Scientist: The target is a BAG domain-containing protein from Perkinsus: MSALSQETCGALEELDRQLADIEAEVRQVEGELDSGCLTPERAQHVLAQVEARLDKLQFRGIDEIETGNLHSGKETAKYARKELVRRAEQLSQKIESIFRHLHAAA

The starting binder is a nanobody, numbered sequentially along its chain: QVQLAESGGGLVQAGGSLRLSCAASGRGATVISMGWFRQAPGKERDFVAGIRTGRGRIYYADSVKGRFTITRDNYKNTLYLQMDSLKPEDTAVYYCKGTYVDDVTGEYFDVWGQGTLVTVSS

The two are predicted to dock like this:
Amino acid sequence: MSALSQETCGALEELDRQLADIEAEVRQVEGELDSGCLTPERAQHVLAQVEARLDKLQFRGIDEIETGNLHSGKETAKYARKELVRRAEQLSQKIESIFRHLHAAA
Amino acid sequence: QVQLAESGGGLVQAGGSLRLSCAASGRGATVISMGWFRQAPGKERDFVAGIRTGRGRIYYADSVKGRFTITRDNYKNTLYLQMDSLKPEDTAVYYCKGTYVDDVTGEYFDVWGQGTLVTVSS
């Protein structure tokens, strides 16, 4: 694997870890809301911070990955990046849904 | 088959302003996000500003925050970057990028424009 391909795969793996952390935080907030351990006001504050991290991951992470210039591992890297895009978008929509629910309950 | 075309680049003196435009054309895909990137000679491409289309969330690089404003005209399908208080460090080729989902296959893909040169003189 070329040095450029290794660097790109390493970046994608790091983004995967960061996205998984954000996904876990959102699940934690959902669980705490469901159990009554987190007030809606506090949840909105936490989710706003999580959303800012997700925006950074999307714009400064995933969107900066270039796969078209790879000689080896190109299709694997393209697939991995597309999956990160999909997961990040799904998570963004989930956060928005939680916000809408919290606002409606208020 | 989405295409992006940038315009509005040019030569401007430090402290001046420019407005970049990025016109999107084509059909069969739905835009998820759009953004501006820039590449100075000998440097890696760097993020400038981005916008999510559905909820309109905006993110700026620290180096341009407060000086640059990204907007999108959904009706005209055009992305703008208003660049004020320009510095020589802002000299770069500016690229428009969009992330789309194919309306038929559901696959995500990126589209890049050709770039427009911005030169900020001392």

Where does it sit?

Colleague: On a mostly helical surface of the target, where acidic residues such as Glu51, Asp55, Asp63, Glu89 and Glu96 accompany hydrophobic Phe59 and Val85 and several basic side chains. The structures and outcomes here are a model's predictions, plausible but unverified by measurement.

Scientist: In the first step, binder Arg52 in CDR2 rests on target Phe59 and pairs with Glu89, while Asp110 in CDR3 pairs with target Arg81. Does p.Arg52Pro/p.Asp110Asn weaken binding?

Colleague: Yes, greatly, in the prediction, with no reliable placement on the target. Both salt bridges lose a charged partner, and proline may distort the loop.

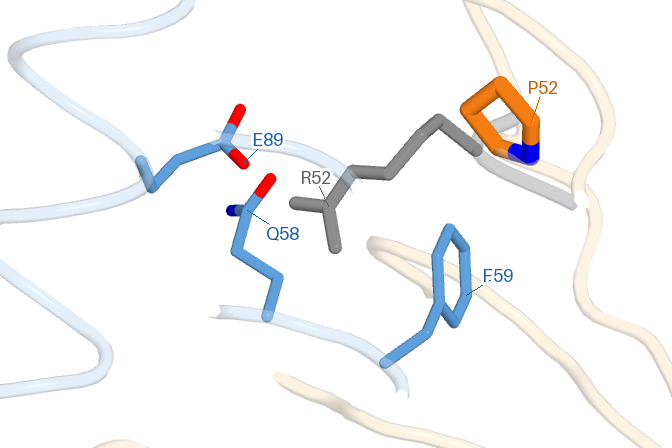
The p.Arg52Pro change overlaid on the earlier pose near Gln58, Phe59 and Glu89, with the old side chain gray, the new one orange and target residues blue. Dashes in these pictures mark polar contacts in a single prediction; the text follows the consensus of the predictions, so the two can differ.

Scientist: In CDR2, Ile51 grazes target Phe59, and Arg57 pairs with Glu51 and Asp55 and hydrogen-bonds to Ser92. With p.Ile51Thr/p.Arg57Ser, would the complex be more or less stable?

Colleague: Much less stable, the model suggests, and its geometry is uncertain. Serine cannot replace arginine's reach or charge, though Thr51 may contribute.

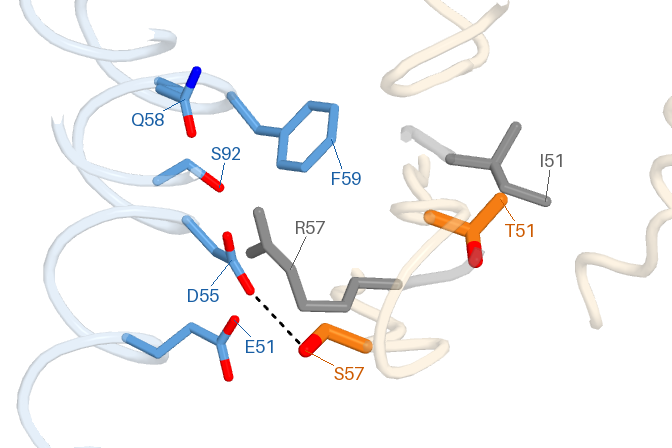
The p.Ile51Thr/p.Arg57Ser changes near target Glu51, Asp55 and Ser92.

Scientist: Ile32 in CDR1 touches target Glu89, and Tyr108 in CDR3 lies against Val85, Arg86 and Glu89. Does p.Ile32Lys/p.Tyr108Trp strengthen or weaken the complex?

Colleague: It is predicted to weaken it. No dependable pose emerges, so contacts cannot show which change is responsible.

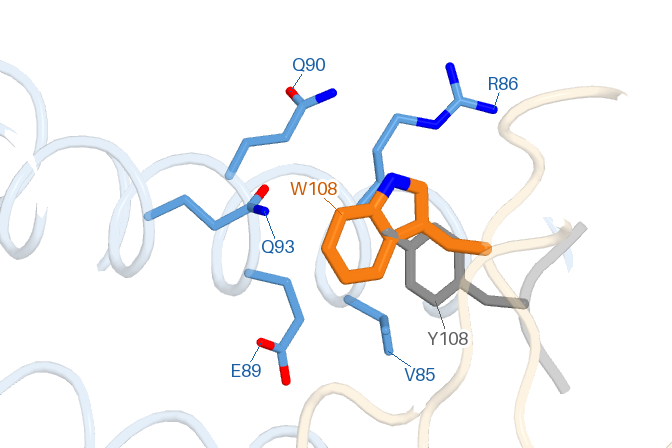
The p.Tyr108Trp change near target Val85, Arg86 and Glu89.

Scientist: Tyr59 in CDR2 covers target Lys56, Phe59 and Arg60. Is binding impaired by p.Tyr59Glu/p.Tyr108His, which also replaces the tyrosine on target Val85?

Colleague: Yes, predicted binding is impaired and the pose is unsettled. Removing two large rings probably costs packing surface.

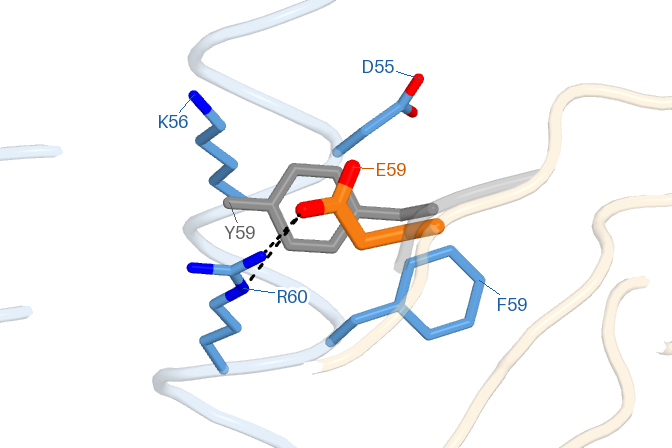
The p.Tyr59Glu change near target Lys56, Phe59 and Arg60.

Scientist: Arg55 in CDR2 forms a salt bridge with target Glu96. Does p.Arg55Gln/p.Tyr59Arg, which also swaps the ring on target Phe59, weaken binding?

Colleague: Yes, sharply, according to the model, which finds no convincing arrangement. Glutamine lacks the charge, and Arg59 might be repelled by target Lys56 and Arg60.

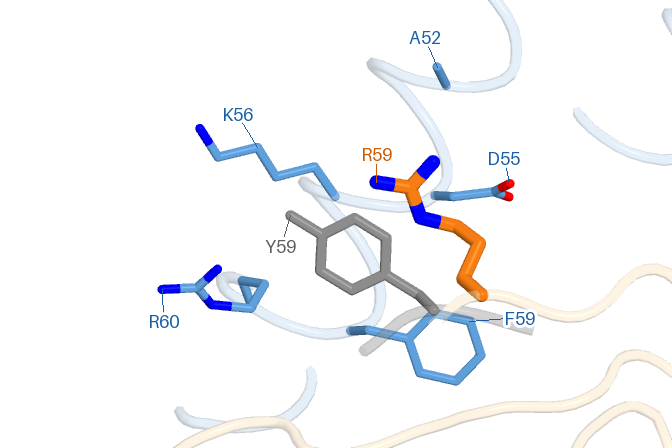
The p.Tyr59Arg change near target Lys56, Phe59 and Arg60.

Scientist: Val104 in CDR3 has no steady partner, whereas Tyr108 touches target Val85, Arg86 and Glu89. Would p.Val104Glu/p.Tyr108Trp make the complex more or less stable?

Colleague: Far less stable, as computed, without a trustworthy pose. Extra negative charge may suit this acidic site poorly, but that is a guess.

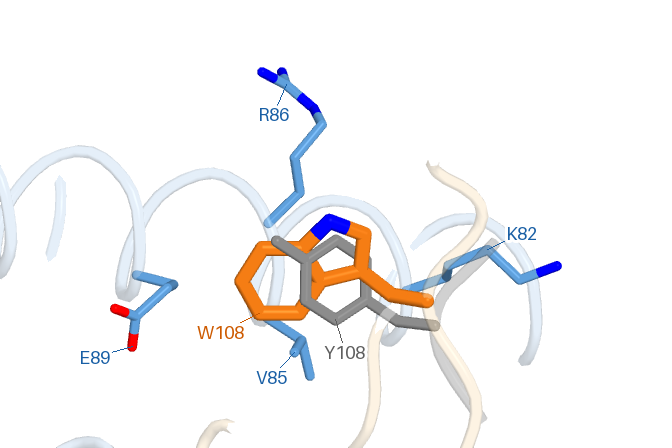
The p.Tyr108Trp change near target Lys82, Val85, Arg86 and Glu89.

Scientist: Binder Arg52 and Tyr59 both contact target Phe59. Does p.Arg52Gly/p.Tyr59Phe strengthen or weaken the complex?

Colleague: Marked weakening is expected, with the placement unresolved. Glycine gives up both packing and the bridge to target Glu89, while phenylalanine lacks the hydroxyl. Either could matter.

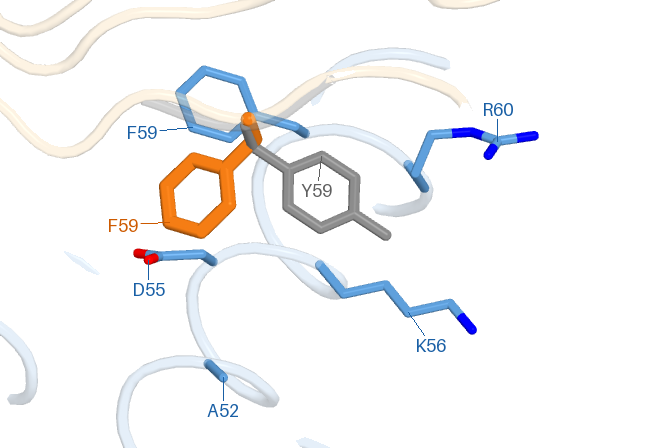
The p.Tyr59Phe change overlaid on the earlier pose near target Asp55, Lys56 and Phe59.

Scientist: Gly54 in CDR2 makes no lasting contact, and Tyr108 still lies along target Val85, Arg86 and Glu89. Is binding impaired by p.Gly54Ser/p.Tyr108Trp?

Colleague: Not at all; predicted binding is greatly enhanced, and this becomes the working design. Ser54 hydrogen-bonds to target Glu89, and Trp108 rests on Lys82 and Val85. The binder shifts, so Arg52 gains a bridge to target Asp63 while Arg45 loses one to Glu66. Tryptophan appeared in two poorer variants, so the benefit may depend on serine or the combination.

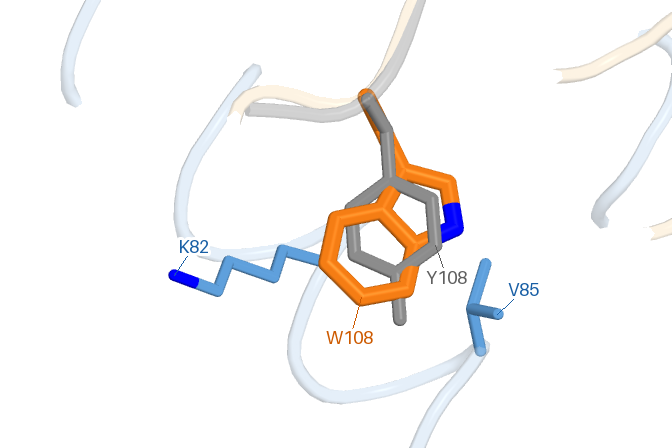
The p.Tyr108Trp change near target Lys82 and Val85.

Scientist: Ile58 in CDR2 brushes target Phe59. Does p.Ile58Thr/p.Trp108Tyr, which also replaces the tryptophan on target Lys82 and Val85, weaken binding?

Colleague: Yes, the model says it does. Thr58 has no steady contact, Tyr108 regains its original partners, and the pose moves, separating Arg52 from target Asp63. That hints at a role for tryptophan without isolating it.

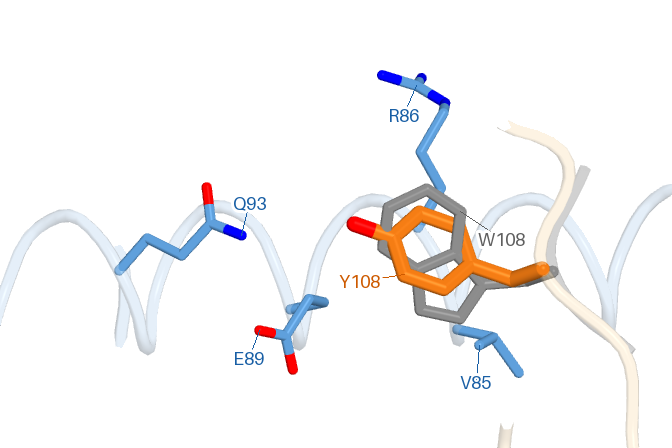
The p.Trp108Tyr change near target Val85, Arg86 and Glu89.

Scientist: Ser54 bonds to target Glu89, and Lys97 in CDR3 to the backbone of Asp63, close to Arg81. Would p.Ser54Tyr/p.Lys97Arg leave the complex more or less stable?

Colleague: Less stable, by prediction. Arg97 adds a salt bridge to target Asp63 but remains near positive Arg81. Tyr54 trades its hydrogen bond for contact with target Gln93, a loss that may outweigh the new bridge.

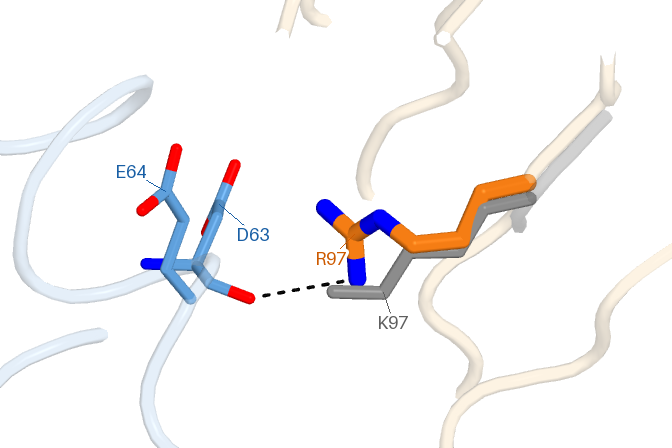
The p.Lys97Arg change near target Asp63 and Glu64.

Scientist: Arg55 now engages target Glu51, Ser92 and Glu96, and Tyr59 touches Asp55, Lys56, Phe59 and Arg60. Does p.Arg55Gly/p.Tyr59Phe strengthen or weaken the complex?

Colleague: It weakens the modelled complex severely, leaving no clear pose. Losing arginine's network is a likely cause, though phenylalanine is never tested alone.

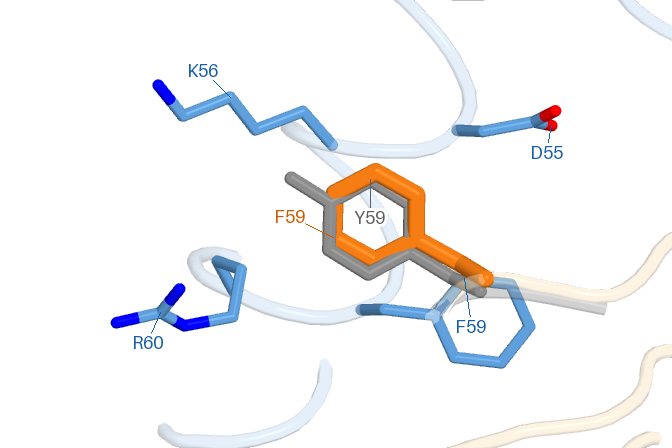
The p.Tyr59Phe change near target Asp55, Lys56, Phe59 and Arg60.

Scientist: Gly50 in CDR2 just reaches target Phe59, and Arg52 touches Gln58 and Phe59 while bridging Asp63 and Glu89. Is binding impaired by p.Gly50Met/p.Arg52Leu?

Colleague: Yes, heavily in the prediction, and the docking is uncertain. Leucine cannot pair with carboxylates, and methionine may crowd target Phe59.

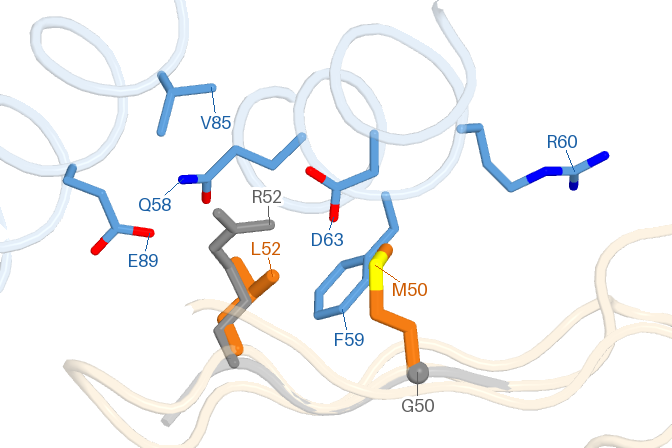
The p.Gly50Met/p.Arg52Leu changes overlaid on the earlier pose near target Phe59, Asp63 and Glu89.

Scientist: Ile32 now only skims target Val85 and Glu89, and Thr53 in CDR2 has no regular partner. Does p.Ile32Thr/p.Thr53Leu weaken binding?

Colleague: No, it strengthens predicted binding considerably and becomes the working design. Thr32 hydrogen-bonds to target Glu89, plausibly a better match for a carboxylate. Leu53 makes no steady contact but might shape the loop. The pose shifts, bringing binder Ser33 against target Phe59 and binder Phe37 against Asp63, although Arg52 loses its Asp63 bridge.

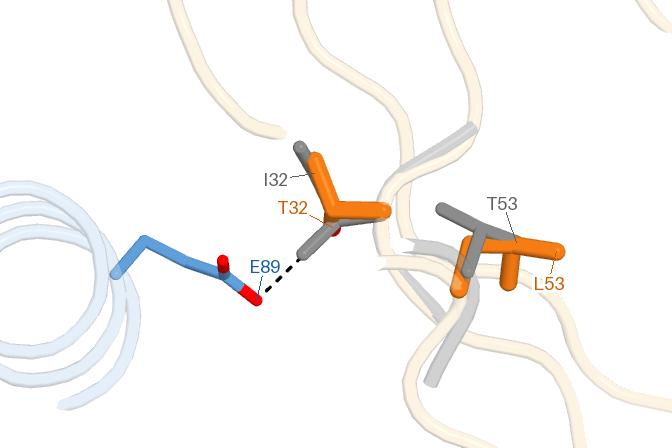
The p.Ile32Thr/p.Thr53Leu changes with target Glu89.

Scientist: Here Ser54 bonds to target Glu96, and Arg57 lies against Glu51, pairing with it and Asp55. With p.Ser54Lys/p.Arg57Lys, would the complex be more or less stable?

Colleague: Much less stable, the model predicts. Lys57 keeps both bridges but loses the packing, Lys54 merely grazes target Gln93, and the binder shifts, breaking Thr32's hydrogen bond. Positive charge alone seems insufficient.

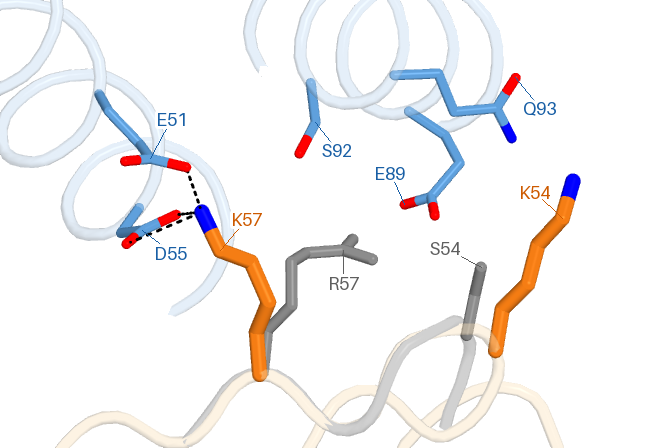
The p.Ser54Lys/p.Arg57Lys changes near target Glu51, Asp55 and Gln93.

Scientist: Next to Ser54 and its bond to target Glu96, Arg55 bridges Glu51 and Glu96 and touches Phe99. Does p.Ser54Ala/p.Arg55Ser strengthen or weaken the complex?

Colleague: It is expected to weaken it substantially. Ala54 loses contact, and Ser55 only leans on target Glu96. New hydrogen bonds elsewhere apparently cannot make up for these polar links.

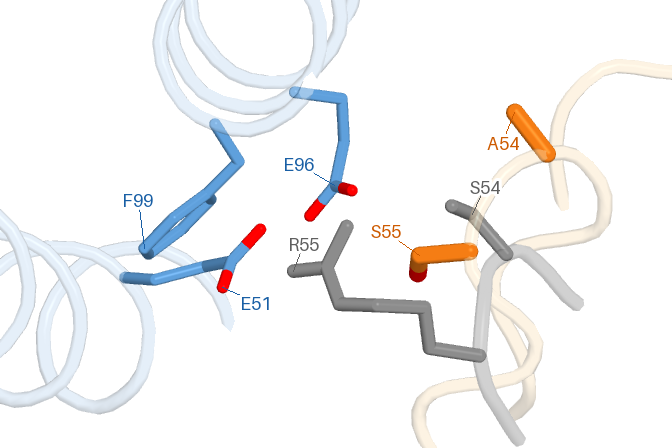
The p.Ser54Ala/p.Arg55Ser changes near target Glu51, Glu96 and Phe99.

Scientist: Glu107 in CDR3 pairs with target Lys82, and Arg57 with Glu51 and Asp55. Is binding impaired by p.Arg57Lys/p.Glu107Asp?

Colleague: Yes, strongly, as modelled, though both charges are conserved. Lys57 again keeps the bridges without the packing, and Asp107 loses its partner, probably because it is shorter.

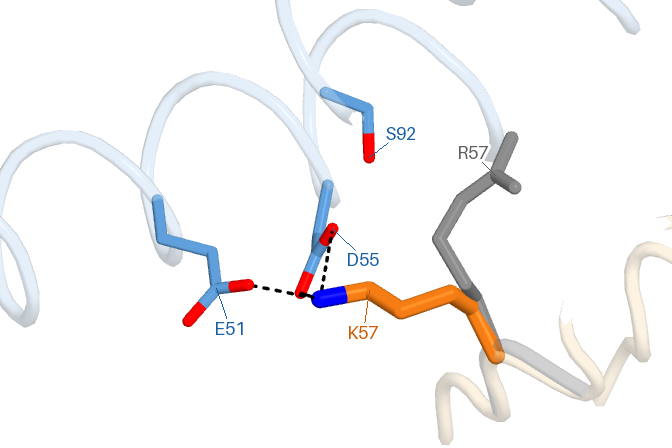
The p.Arg57Lys change near target Glu51, Asp55 and Ser92.

Scientist: In CDR3, Thr99 touches target Glu89, and Val101 has no steady contact. Does p.Thr99Arg/p.Val101Arg weaken binding?

Colleague: No, predicted binding strengthens, and both changes are kept. Arg99 bridges target Asp63 and Glu89, hydrogen-bonds to Gln58 and packs against Val85. That probably outweighs its closeness to target Arg81 and the loss of Thr32's bond. Arg101 only brushes target Gln93, though it may contribute charge.

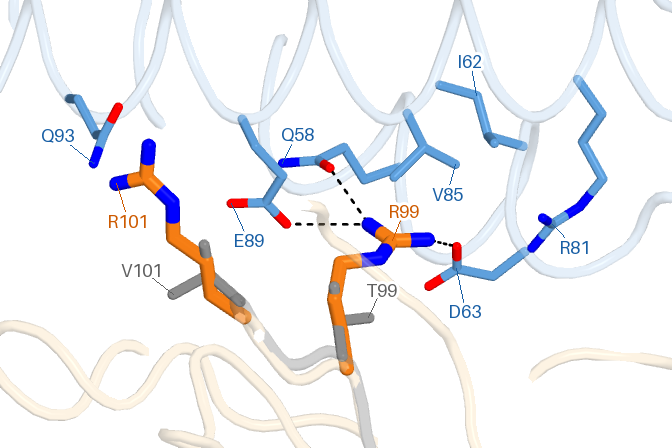
The p.Thr99Arg/p.Val101Arg changes near target Gln58, Asp63, Val85, Glu89 and Gln93.

Scientist: Which design is best overall?

Colleague: This last one, carrying p.Ile32Thr/p.Thr53Leu/p.Gly54Ser/p.Thr99Arg/p.Val101Arg/p.Tyr108Trp. It is predicted to bind far better than the start, with a confidently modelled interface: QVQLAESGGGLVQAGGSLRLSCAASGRGATVTSMGWFRQAPGKERDFVAGIRLSRGRIYYADSVKGRFTITRDNYKNTLYLQMDSLKPEDTAVYYCKGRYRDDVTGEWFDVWGQGTLVTVSS

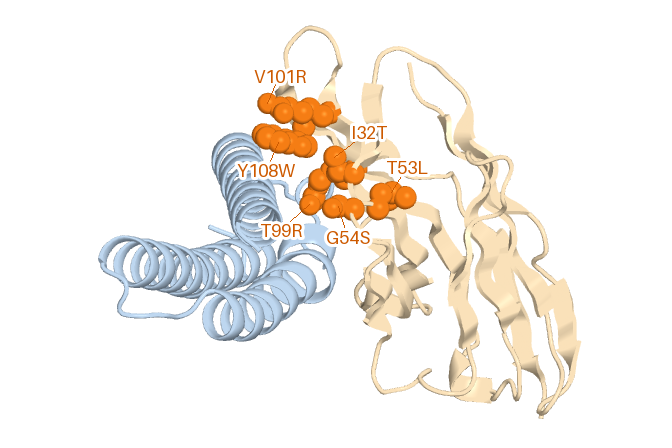
The whole final complex, with the target pale blue, the binder pale orange and side chains that differ from the start as orange spheres.

Scientist: So what does this target want from a binder?

Colleague: The predictions favor arginines at binder positions 52, 55, 57 and 99, reaching target Glu51, Asp55, Asp63, Glu89 and Glu96 while also packing against the surface. They favor a small hydrogen-bonding side chain at 54, Thr32 together with Leu53, and acidic Glu107 and Asp110 toward the target's basic residues. Aromatics supply the packing: binder Phe47 and Tyr59 around target Phe59, and Trp108, in company with Ser54, along the helix bearing Glu89.

They argue against replacing the CDR2 arginines or Tyr59, adding bulk at 54, or assuming that a shorter residue of the same charge will do. Every change came paired with another, so each preference for a single position remains an inference.